User: I'm looking at a surface on a cupin domain where strands form a broad, partly greasy patch and loops add polar and charged groups around its edge. A nanobody covers it, and I'd like to learn what makes that nanobody better or worse. These are the two chains.
The target, a Cupin type-2 domain-containing protein: MGIAEAPIEAPRPKRGYTTDAEEVYYFLSGKGIISVDGVETDVSPGTSVWIPAHTEHFYYNTGTEPLKFLYIFARDKYSDVHYCFPGETETA
The starting nanobody: EVQLQASGGGLVQAGGSLRLSCAASGSDSPIVSMAWYRQSPGKERELVAKSTRTKDYYADSVKGRFTISNDAAKNTVDLQMNSLKPEDTAVYYCNALSLSISGNVILYRQVWGQGTQVTVSS

Co-folded model of the target and the binder:
């Protein structure tokens, strides 16, 4: 489990990333959008988002304060999680 | 609950074509994306093609030969398979990503259809 933050100046990502683990985000403060396979949904404090493995996603800030959230992987350790960042073929 | 119905498999000679079709039904939950996977005996299931709201993805081994097409109004996805090769022989599975929102919980779930056999003879 970790904490992430999208600052108010961060631009909307052009591409997302995937992992080989199910992810859960729990939003703590700010307002923003999460995109999953190109479908965007609003997120705010108290929102939880459940994302399957191998599913492209990204987030960005739409509010006037930092967008902060907890992230959780369905693995014992971070070293067991494989990230696929932009520029890789996440679907092959 | 979302259900997926796949059709169109069969036996074809190398160089031939087949069209697979998959329809989603049984729920009001939105379908975010649809995809085709395949699995040969003794191998892991692999992505063949995926259609999302922003773009389509293809495995390198099928680029230029296979075309995915999505009809969001009907919740269907088709896979046109041209220039088929014996190595395309596999069980093909339809997959969908559904979205469910309940209170503060946003849940994306993968749903799988039954496999359909594609056999390409030399």

Expert: Residue numbers simply count along each chain, with no antibody numbering scheme. Nothing here has been measured: the structures and the effects on binding are all computed.

On the target, V36, V39, V49 and W50 supply much of the greasy surface, while D37 and E56 bring negative charge and R15 positive charge. The binder's CDR1 and CDR2 gather around target D37: K50 forms a salt bridge with it, S33 a hydrogen bond, and R53 a backbone-to-backbone hydrogen bond. CDR3 lies along the strands, where I106 and Y108 pack on the target and also pair with it through their backbones.

User: Round one combines Y58→F in CDR2 with L97→E in CDR3. Up, down, or flat: binding after this pair?

Expert: Far down, by prediction, so the starting design remains the best design so far. Binder Y58 has no steady contact with the target to begin with, whereas L97 packs on target D37 and P52. With both mutations, the model no longer settles on a reliable placement, so no new contacts can be read. A likely problem is E97, which puts a negative charge where leucine sat beside the negative D37.

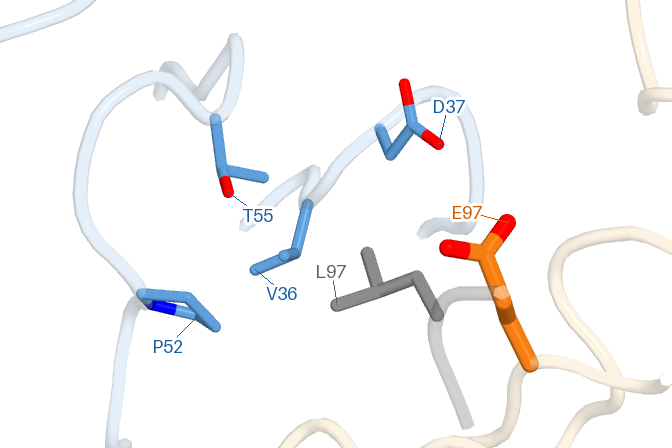
L97→E near target V36, D37, P52 and T55, with the old side chain gray, the new one orange and the target's residues blue. Here and below, any dashes link polar atoms that lie close in one sampled model; a bond that most other predictions lack is treated as absent in the text.

User: Next come I106→W and L107→W, neighbours in CDR3. Does the pair render the binder less effective at binding the target?

Expert: Yes, less effective, according to the predictions, and neither mutation is kept. Binder I106 packs on target T47 and V49, and its backbone bonds to S48 and W50. W106 keeps all of that and adds T41. At 107, tryptophan still packs on target W50, as leucine does. The listed contacts therefore don't explain the loss, and the pair can't show which tryptophan is responsible.

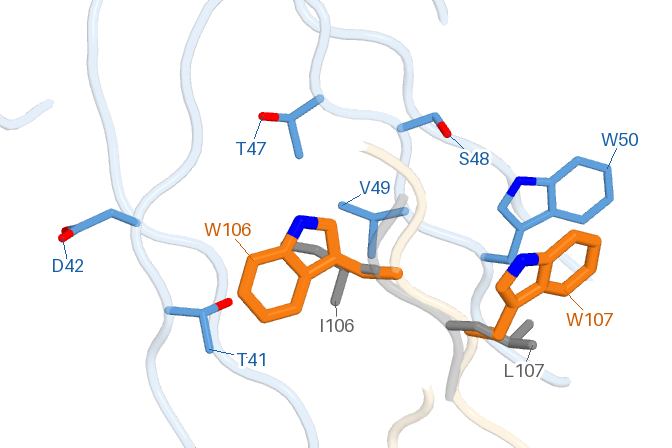
I106→W and L107→W beside target T41, T47, V49 and W50.

User: Then Y57→F in CDR2 with L107→V in CDR3. Does this strengthen or weaken the complex with the target?

Expert: It is expected to do neither, so the best design so far stays unchanged. Binder Y57 hydrogen-bonds to target E56. Phenylalanine lacks the hydroxyl, loses that bond and only grazes E56. V107 is smaller than leucine but still packs on target W50. The tyrosine's bond may be worth little in this setting, though a small gain at 107 could be hiding its loss.

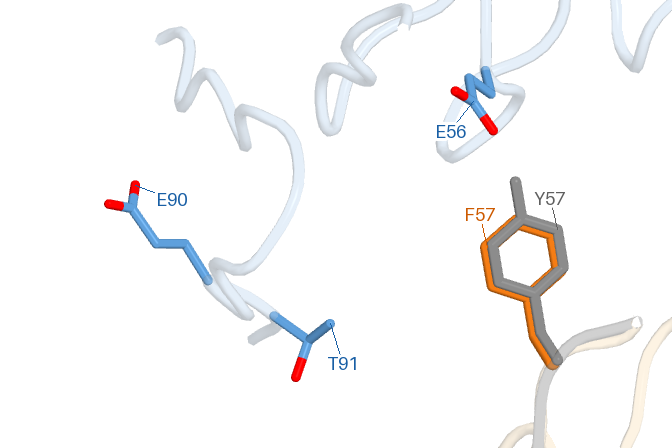
Y57→F near target E56, E90 and T91.

User: Round four joins T52→Y in CDR2 to N104→L in CDR3. Up, down, or flat?

Expert: Down, in the predicted ranking, and the starting design carries on. Binder T52 packs on target D37, but Y52 packs on V39 instead. L104 keeps what N104 has: packing on G46 and a backbone bond to S48. The whole pose shifts, however. Binder S33 loses its hydrogen bond and packing at D37, and R53 loses its backbone bond there. In return, L97 reaches V39, L99 packs on T41, and the Y108 side chain bonds to the backbone of V39. The lost polar contacts at D37 probably outweigh these gains.

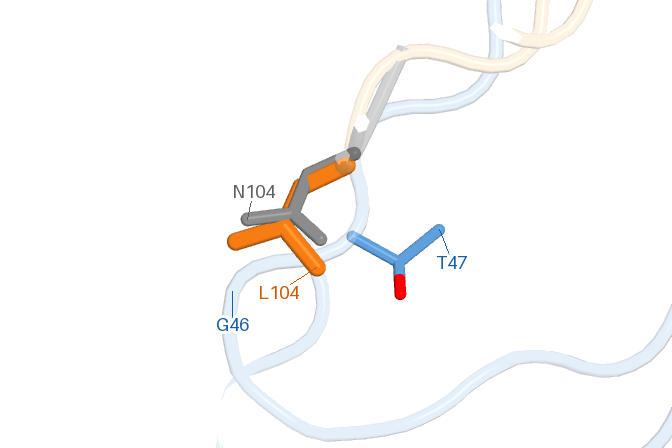
N104→L against target G46 and T47.

User: What about three CDR3 mutations together: L97→G, I106→V and Y108→R? Do they render the binder less effective?

Expert: Yes, far less effective as modelled, and none is carried forward. Before the change, L97 packs on target D37 and P52, I106 on T47 and V49, and Y108 on V36, V49 and P52. Afterwards the predicted placement is too uncertain to give contacts. Valine is a mild change from isoleucine, but R108 swaps an aromatic ring for a charged chain next to two target valines, which is a plausible source of trouble. Glycine at 97 also removes a packing side chain, so the blame can't be divided.

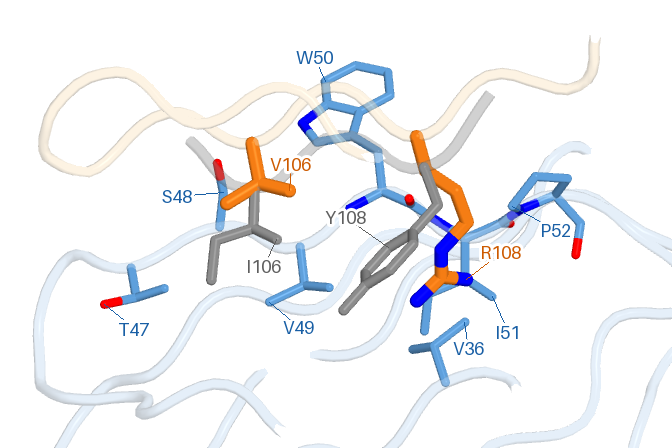
Y108→R and I106→V laid onto the earlier design's pose, near target V36, T47, V49, W50 and P52.

User: Round six has Y57→E in CDR2 and Y108→N in CDR3. Stronger or weaker complex?

Expert: Much weaker, the predictions say, so the best design so far is still the starting one. Binder Y57 bonds to target E56, and Y108 packs its ring on V36, V49 and P52 while its backbone pairs with W50. With both replaced, no dependable pose emerges. N108 is small and polar, so it likely makes a poor substitute for a ring against valines and proline. E57 would also bring a negative charge towards E56, and the two effects can't be separated.

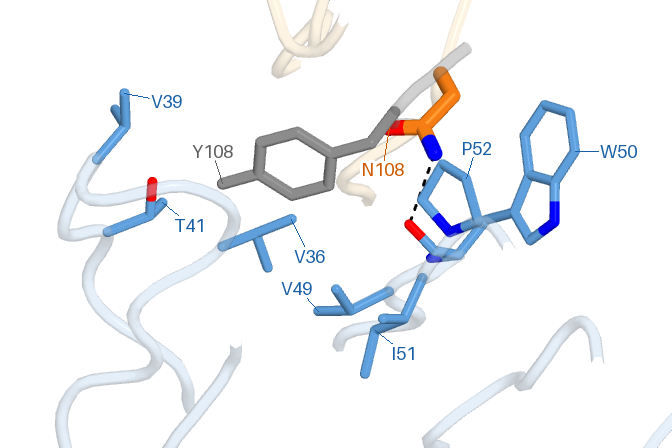
Y108→N among target V36, V39, V49, W50 and P52.

User: Now T52→N in CDR2 with L107→Y in CDR3. Up, down, or flat?

Expert: Far down, as computed, and both are dropped. Binder T52 packs on target D37 and L107 on W50. The mutated version has no trustworthy placement, so the fate of those contacts is unknown. Neither swap introduces a charge, and position 107 already accepts valine in a round that comes out level. The contacts offer no clear reason for so large a fall.

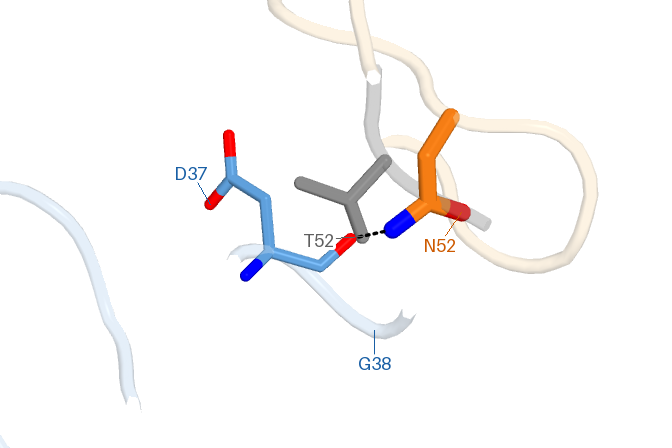
T52→N near target D37 and G38.

User: The next pair is V32→L in CDR1 and I106→N in CDR3. Does it render the binder less effective?

Expert: Yes, far less effective by prediction, leaving the starting design in place. Binder V32 packs on target D37 and V39, and I106 packs on T47 and V49. Once both change, the model can't place the binder with confidence. V32→L keeps a greasy side chain, while I106→N puts a polar amide against target V49. The asparagine is the likelier culprit, but the pair doesn't prove it.

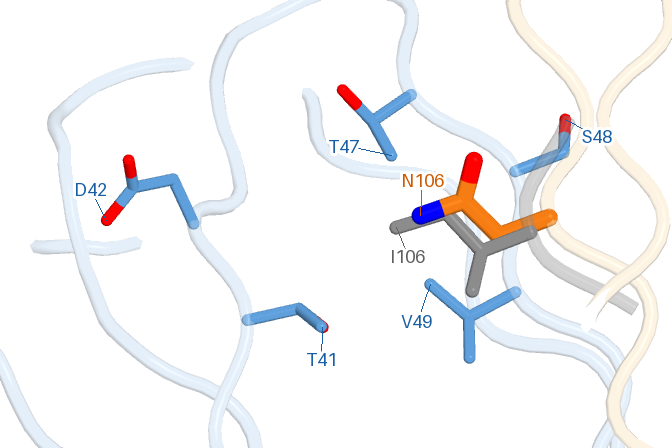
I106→N near target T41, T47, S48 and V49.

User: Position 106 comes up again, as I106→F, this time with T52→K in CDR2. Does the pair strengthen or weaken the complex?

Expert: Neither, on the predicted ranking, so there is no new best. K52 still packs on target D37 and adds a salt bridge with E56. F106 keeps the contacts of I106, including its backbone bonds, and adds T41. Binder T54 also gains a hydrogen bond to E56. Against that, Y57 loses its bond to E56, R53 its packing on V39, and L97 its packing on D37. The gains and losses seem to cancel.

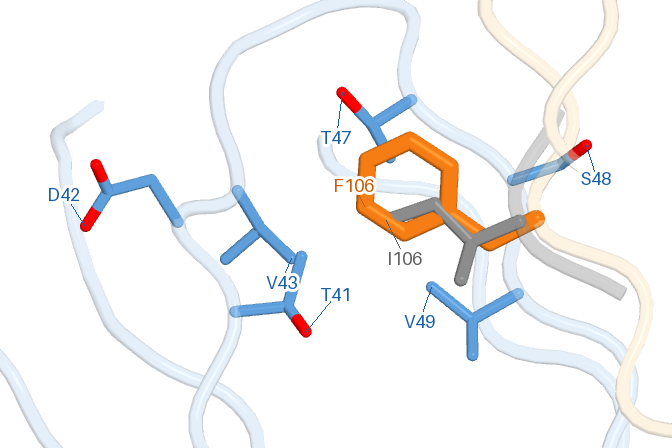
I106→F beside target T41, T47, S48 and V49.

User: Round ten tries L97→K and N104→D, both in CDR3. Up, down, or flat?

Expert: Down, the model suggests, and the starting design is retained. K97 forms a salt bridge with target D37 and packs on T55, but gives up leucine's packing on D37 and P52. D104 keeps N104's packing on G46 and backbone bond to S48. Elsewhere, L47 packs on E90 and the Y108 side chain bonds to the backbone of V39, while R53 loses its backbone bond to D37 and its packing on G38. Binder K50 already pairs with D37, so a second positive charge there may add little.

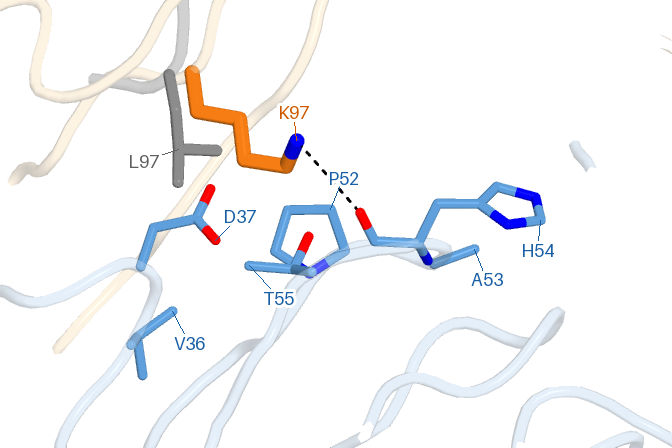
L97→K near target D37, P52, H54 and T55.

User: What of Y108→F with Q110→Y, at the far end of CDR3? Is the binder less effective with them?

Expert: Yes, less effective, at least as predicted, and neither joins the best design so far. F108 keeps its packing on target V36, V49 and P52 and its backbone bond to W50, and adds V39. Q110 packs only on P52, whereas Y110 packs on D37, P52 and T55 and hydrogen-bonds to D37. Binder K50 gains packing on D37 too. But S33 loses both its bond and its packing there, and T52 its packing. The large new side chain may be crowding D37's existing partners.

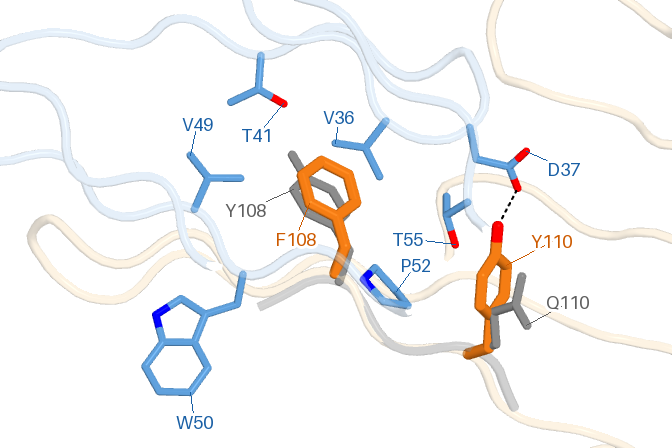
Y108→F and Q110→Y near target V36, D37, V49, P52 and T55, with the old binder laid onto the new pose.

User: Then L97→Y and L99→H, again in CDR3. Stronger or weaker?

Expert: Much weaker, by prediction, and the starting design stands. Binder L97 packs on target D37 and P52, while L99 merely skims V39 and T41. With tyrosine and histidine in their places, the binder has no reliable modelled position. Tyrosine is bulkier than leucine and may not fit the space at 97, though histidine's contribution remains unknown.

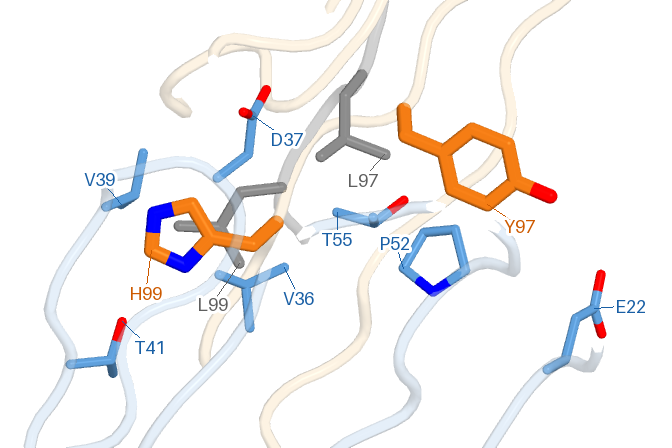
L97→Y and L99→H near target V36, D37, V39, T41 and P52.

User: Y108→F returns, now with T54→L in CDR2. Up, down, or flat?

Expert: Up, as predicted, and this pair becomes the best design so far. Binder T54 hardly meets the target, touching only the edge of G38. L54 packs on D37, G38 and E56. F108 keeps its packing on V36 and V49 and its backbone bond to W50, but gives up P52. Leucine's extra contact surface is a reasonable explanation, though the two mutations aren't tested apart.

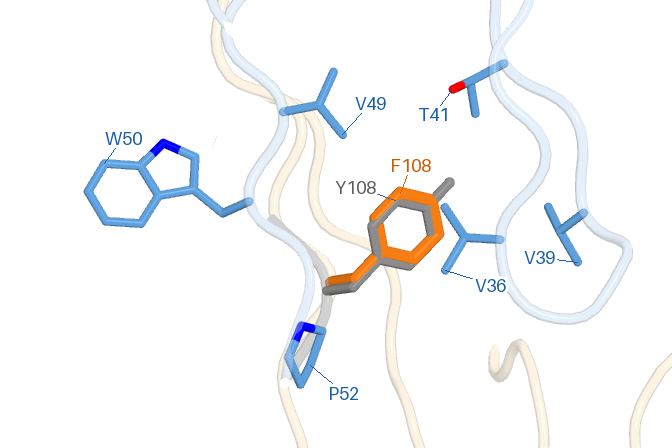
Y108→F beside target V36, V39, V49, W50 and P52.

User: Building on L54 and F108, the next round adds S102→V and another try at Q110→Y, both in CDR3. Does that render the binder less effective?

Expert: No, more effective, the predictions indicate, so both mutations are carried forward. Position 102 has no steady target contact before or after. Y110 keeps Q110's packing on P52 and gains a hydrogen bond to T55. Unlike in the earlier Y110 round, S33 and T52 keep their contacts with D37. The added bond is a plausible benefit, though V102 could also help in a way the contacts don't show. One blemish appears: binder K55 now lies close to target R15, positive near positive.

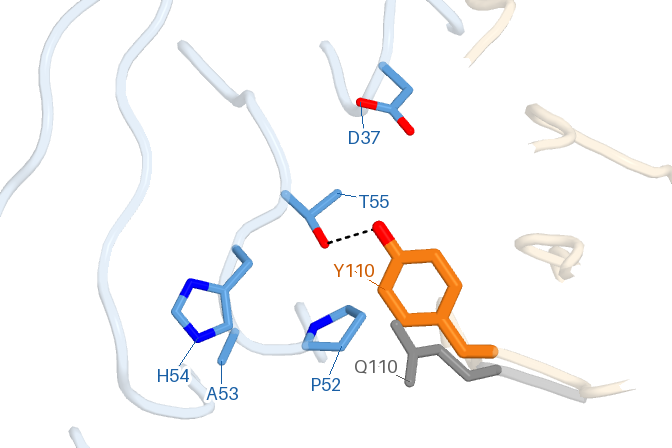
Q110→Y near target D37, P52, H54 and T55.

User: So K55→G is tried in CDR2, along with F108→Y and Y110→H in CDR3. Does this strengthen or weaken the complex?

Expert: It is predicted to do neither, and the best design so far keeps K55, F108 and Y110. G55 removes the like charge near target R15. Y108 holds V36 and V49 and regains P52, while H110 still packs on P52 but loses the bond to T55. The K50 side chain gains a hydrogen bond to the backbone of H54, yet L97 loses its packing on both D37 and P52. Relief from the charge clash may be offset by those losses.

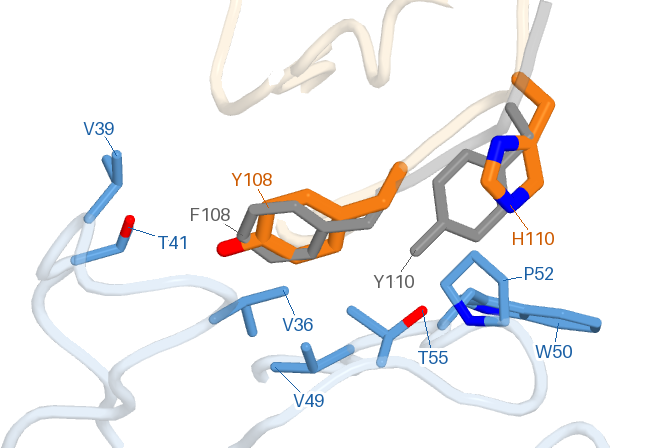
F108→Y and Y110→H near target V36, V49, W50, P52 and T55.

User: Another change at 55 follows, K55→S, paired with L97→W in CDR3. Up, down, or flat?

Expert: Far down, in the computed ranking, so both are discarded. S55 would also remove the positive charge near target R15. At 97, leucine packs on D37 and P52, and tryptophan is far larger. The model finds no convincing placement for the pair. Tryptophan's bulk is the likelier problem, in line with the poor showing of tyrosine there, but S55 isn't cleared by this round.

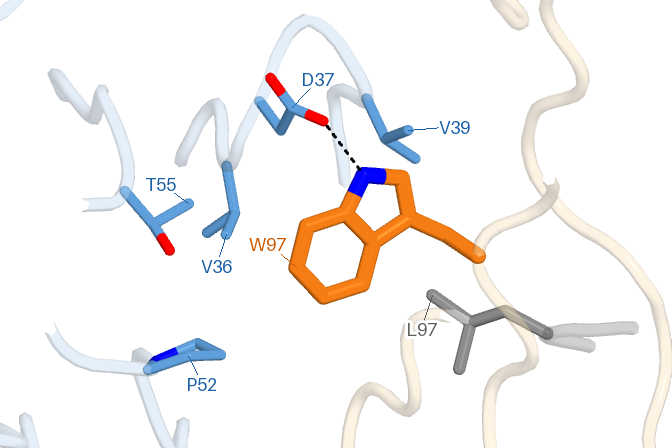
L97→W near target V36, D37, V39, P52 and T55.

User: K55→G comes back with L107→H and R109→S, both in CDR3. Is the binder less effective with these three?

Expert: No, it is predicted to be more effective, and all three enter the best design so far. G55 makes no steady contact, but K55's positive charge is gone from beside target R15. H107 still packs on W50, as L107 does. R109 has no steady contact, and S109 just brushes P52. Removing the like charge is a sensible partial explanation, but the shares of H107 and S109 remain unknown.

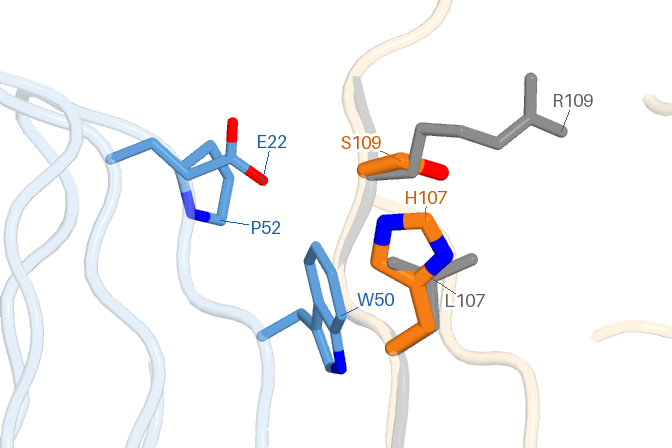
L107→H and R109→S near target E22, W50 and P52.

User: From there, F108→G and Y110→F are tried in CDR3. Stronger or weaker complex?

Expert: Weaker, as modelled, so F108 and Y110 stay. G108 keeps the backbone bond to target W50 but has no side chain to pack on V36 and V49. F110 packs on P52 and A53 but loses the bond to T55. V32 gains packing on D37, and the K50 side chain a bond to the backbone of H54. Those gains probably don't replace the missing ring at 108, though the lost bond at 110 may matter too.

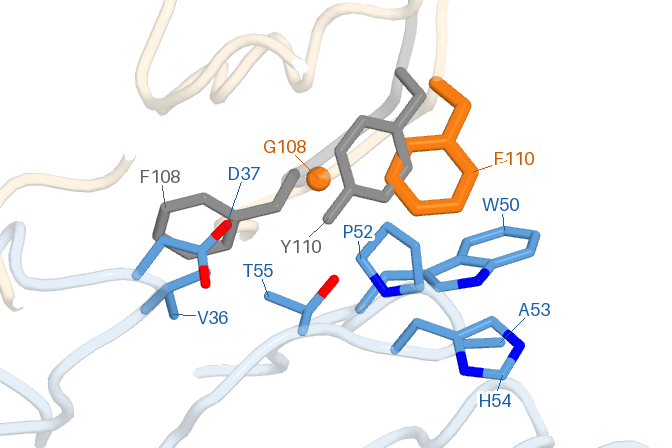
Y110→F and F108→G near target V36, W50, P52, A53 and T55.

User: And V32→F in CDR1 with L99→V and F108→M in CDR3: up, down, or flat?

Expert: Far down, by prediction, and none is accepted. F32 only grazes target V39, where V32 packs on it. V99 loses L99's faint touch on V39 and T41. M108 keeps V36 and the backbone bond to W50 but loses V49. Y110 gains a bond to D37 and packing on T55, while R53 loses its backbone bond to D37 and its packing on V39, and L97 lets go of D37. Methionine is greasy but not aromatic, so it may be a poorer match for this patch than phenylalanine.

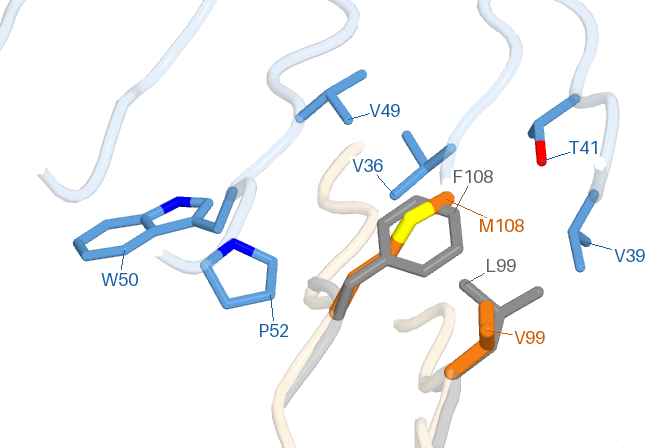
F108→M and L99→V near target V36, V39, T41, V49 and W50.

User: Which design comes out on top overall?

Expert: The one carrying T54→L, K55→G, S102→V, L107→H, Y108→F, R109→S and Q110→Y. It is predicted to bind far better than the starting nanobody, with a confidently modelled interface. In it, Y57 contacts target R15 as well as E56.
The final nanobody: EVQLQASGGGLVQAGGSLRLSCAASGSDSPIVSMAWYRQSPGKERELVAKSTRLGDYYADSVKGRFTISNDAAKNTVDLQMNSLKPEDTAVYYCNALSLSIVGNVIHFSYVWGQGTQVTVSS

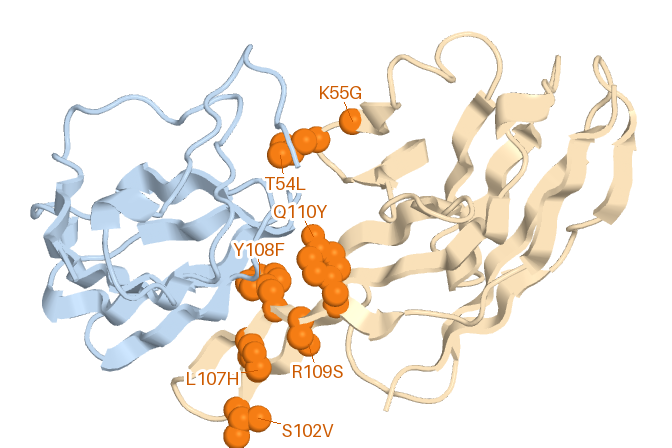
The whole final complex, with the target pale blue, the binder pale orange and the side chains that differ from the start shown as orange spheres.

User: What, then, does this target want from a binder?

Expert: The predictions favor holding D37 with K50, S33 and R53, none of which is mutated here, and leaving room for them. Rounds that disturb S33 or R53 at D37 all rank lower. Near D37 and E56, a leucine at 54 looks useful, while added negative charge at 97 or 57 appears only in rounds that fall far.

Against the strands, they favor an aromatic ring at 108, phenylalanine or tyrosine, over glycine, methionine, asparagine or arginine. At 106, isoleucine is a sound choice and phenylalanine is tolerated, but asparagine looks risky. Leucine at 97 deserves protection: glycine, glutamate, lysine, tyrosine and tryptophan all appear in losing rounds. Position 107 is more forgiving, with histidine in the best design and valine in a level round.

At 110, tyrosine seems helpful when it bonds to T55, but its value depends on the surrounding design. At 55, an uncharged glycine looks better than a lysine beside R15. Most mutations are tested in company, so these are leanings rather than isolated effects, and only experiments could show whether any of these designs binds.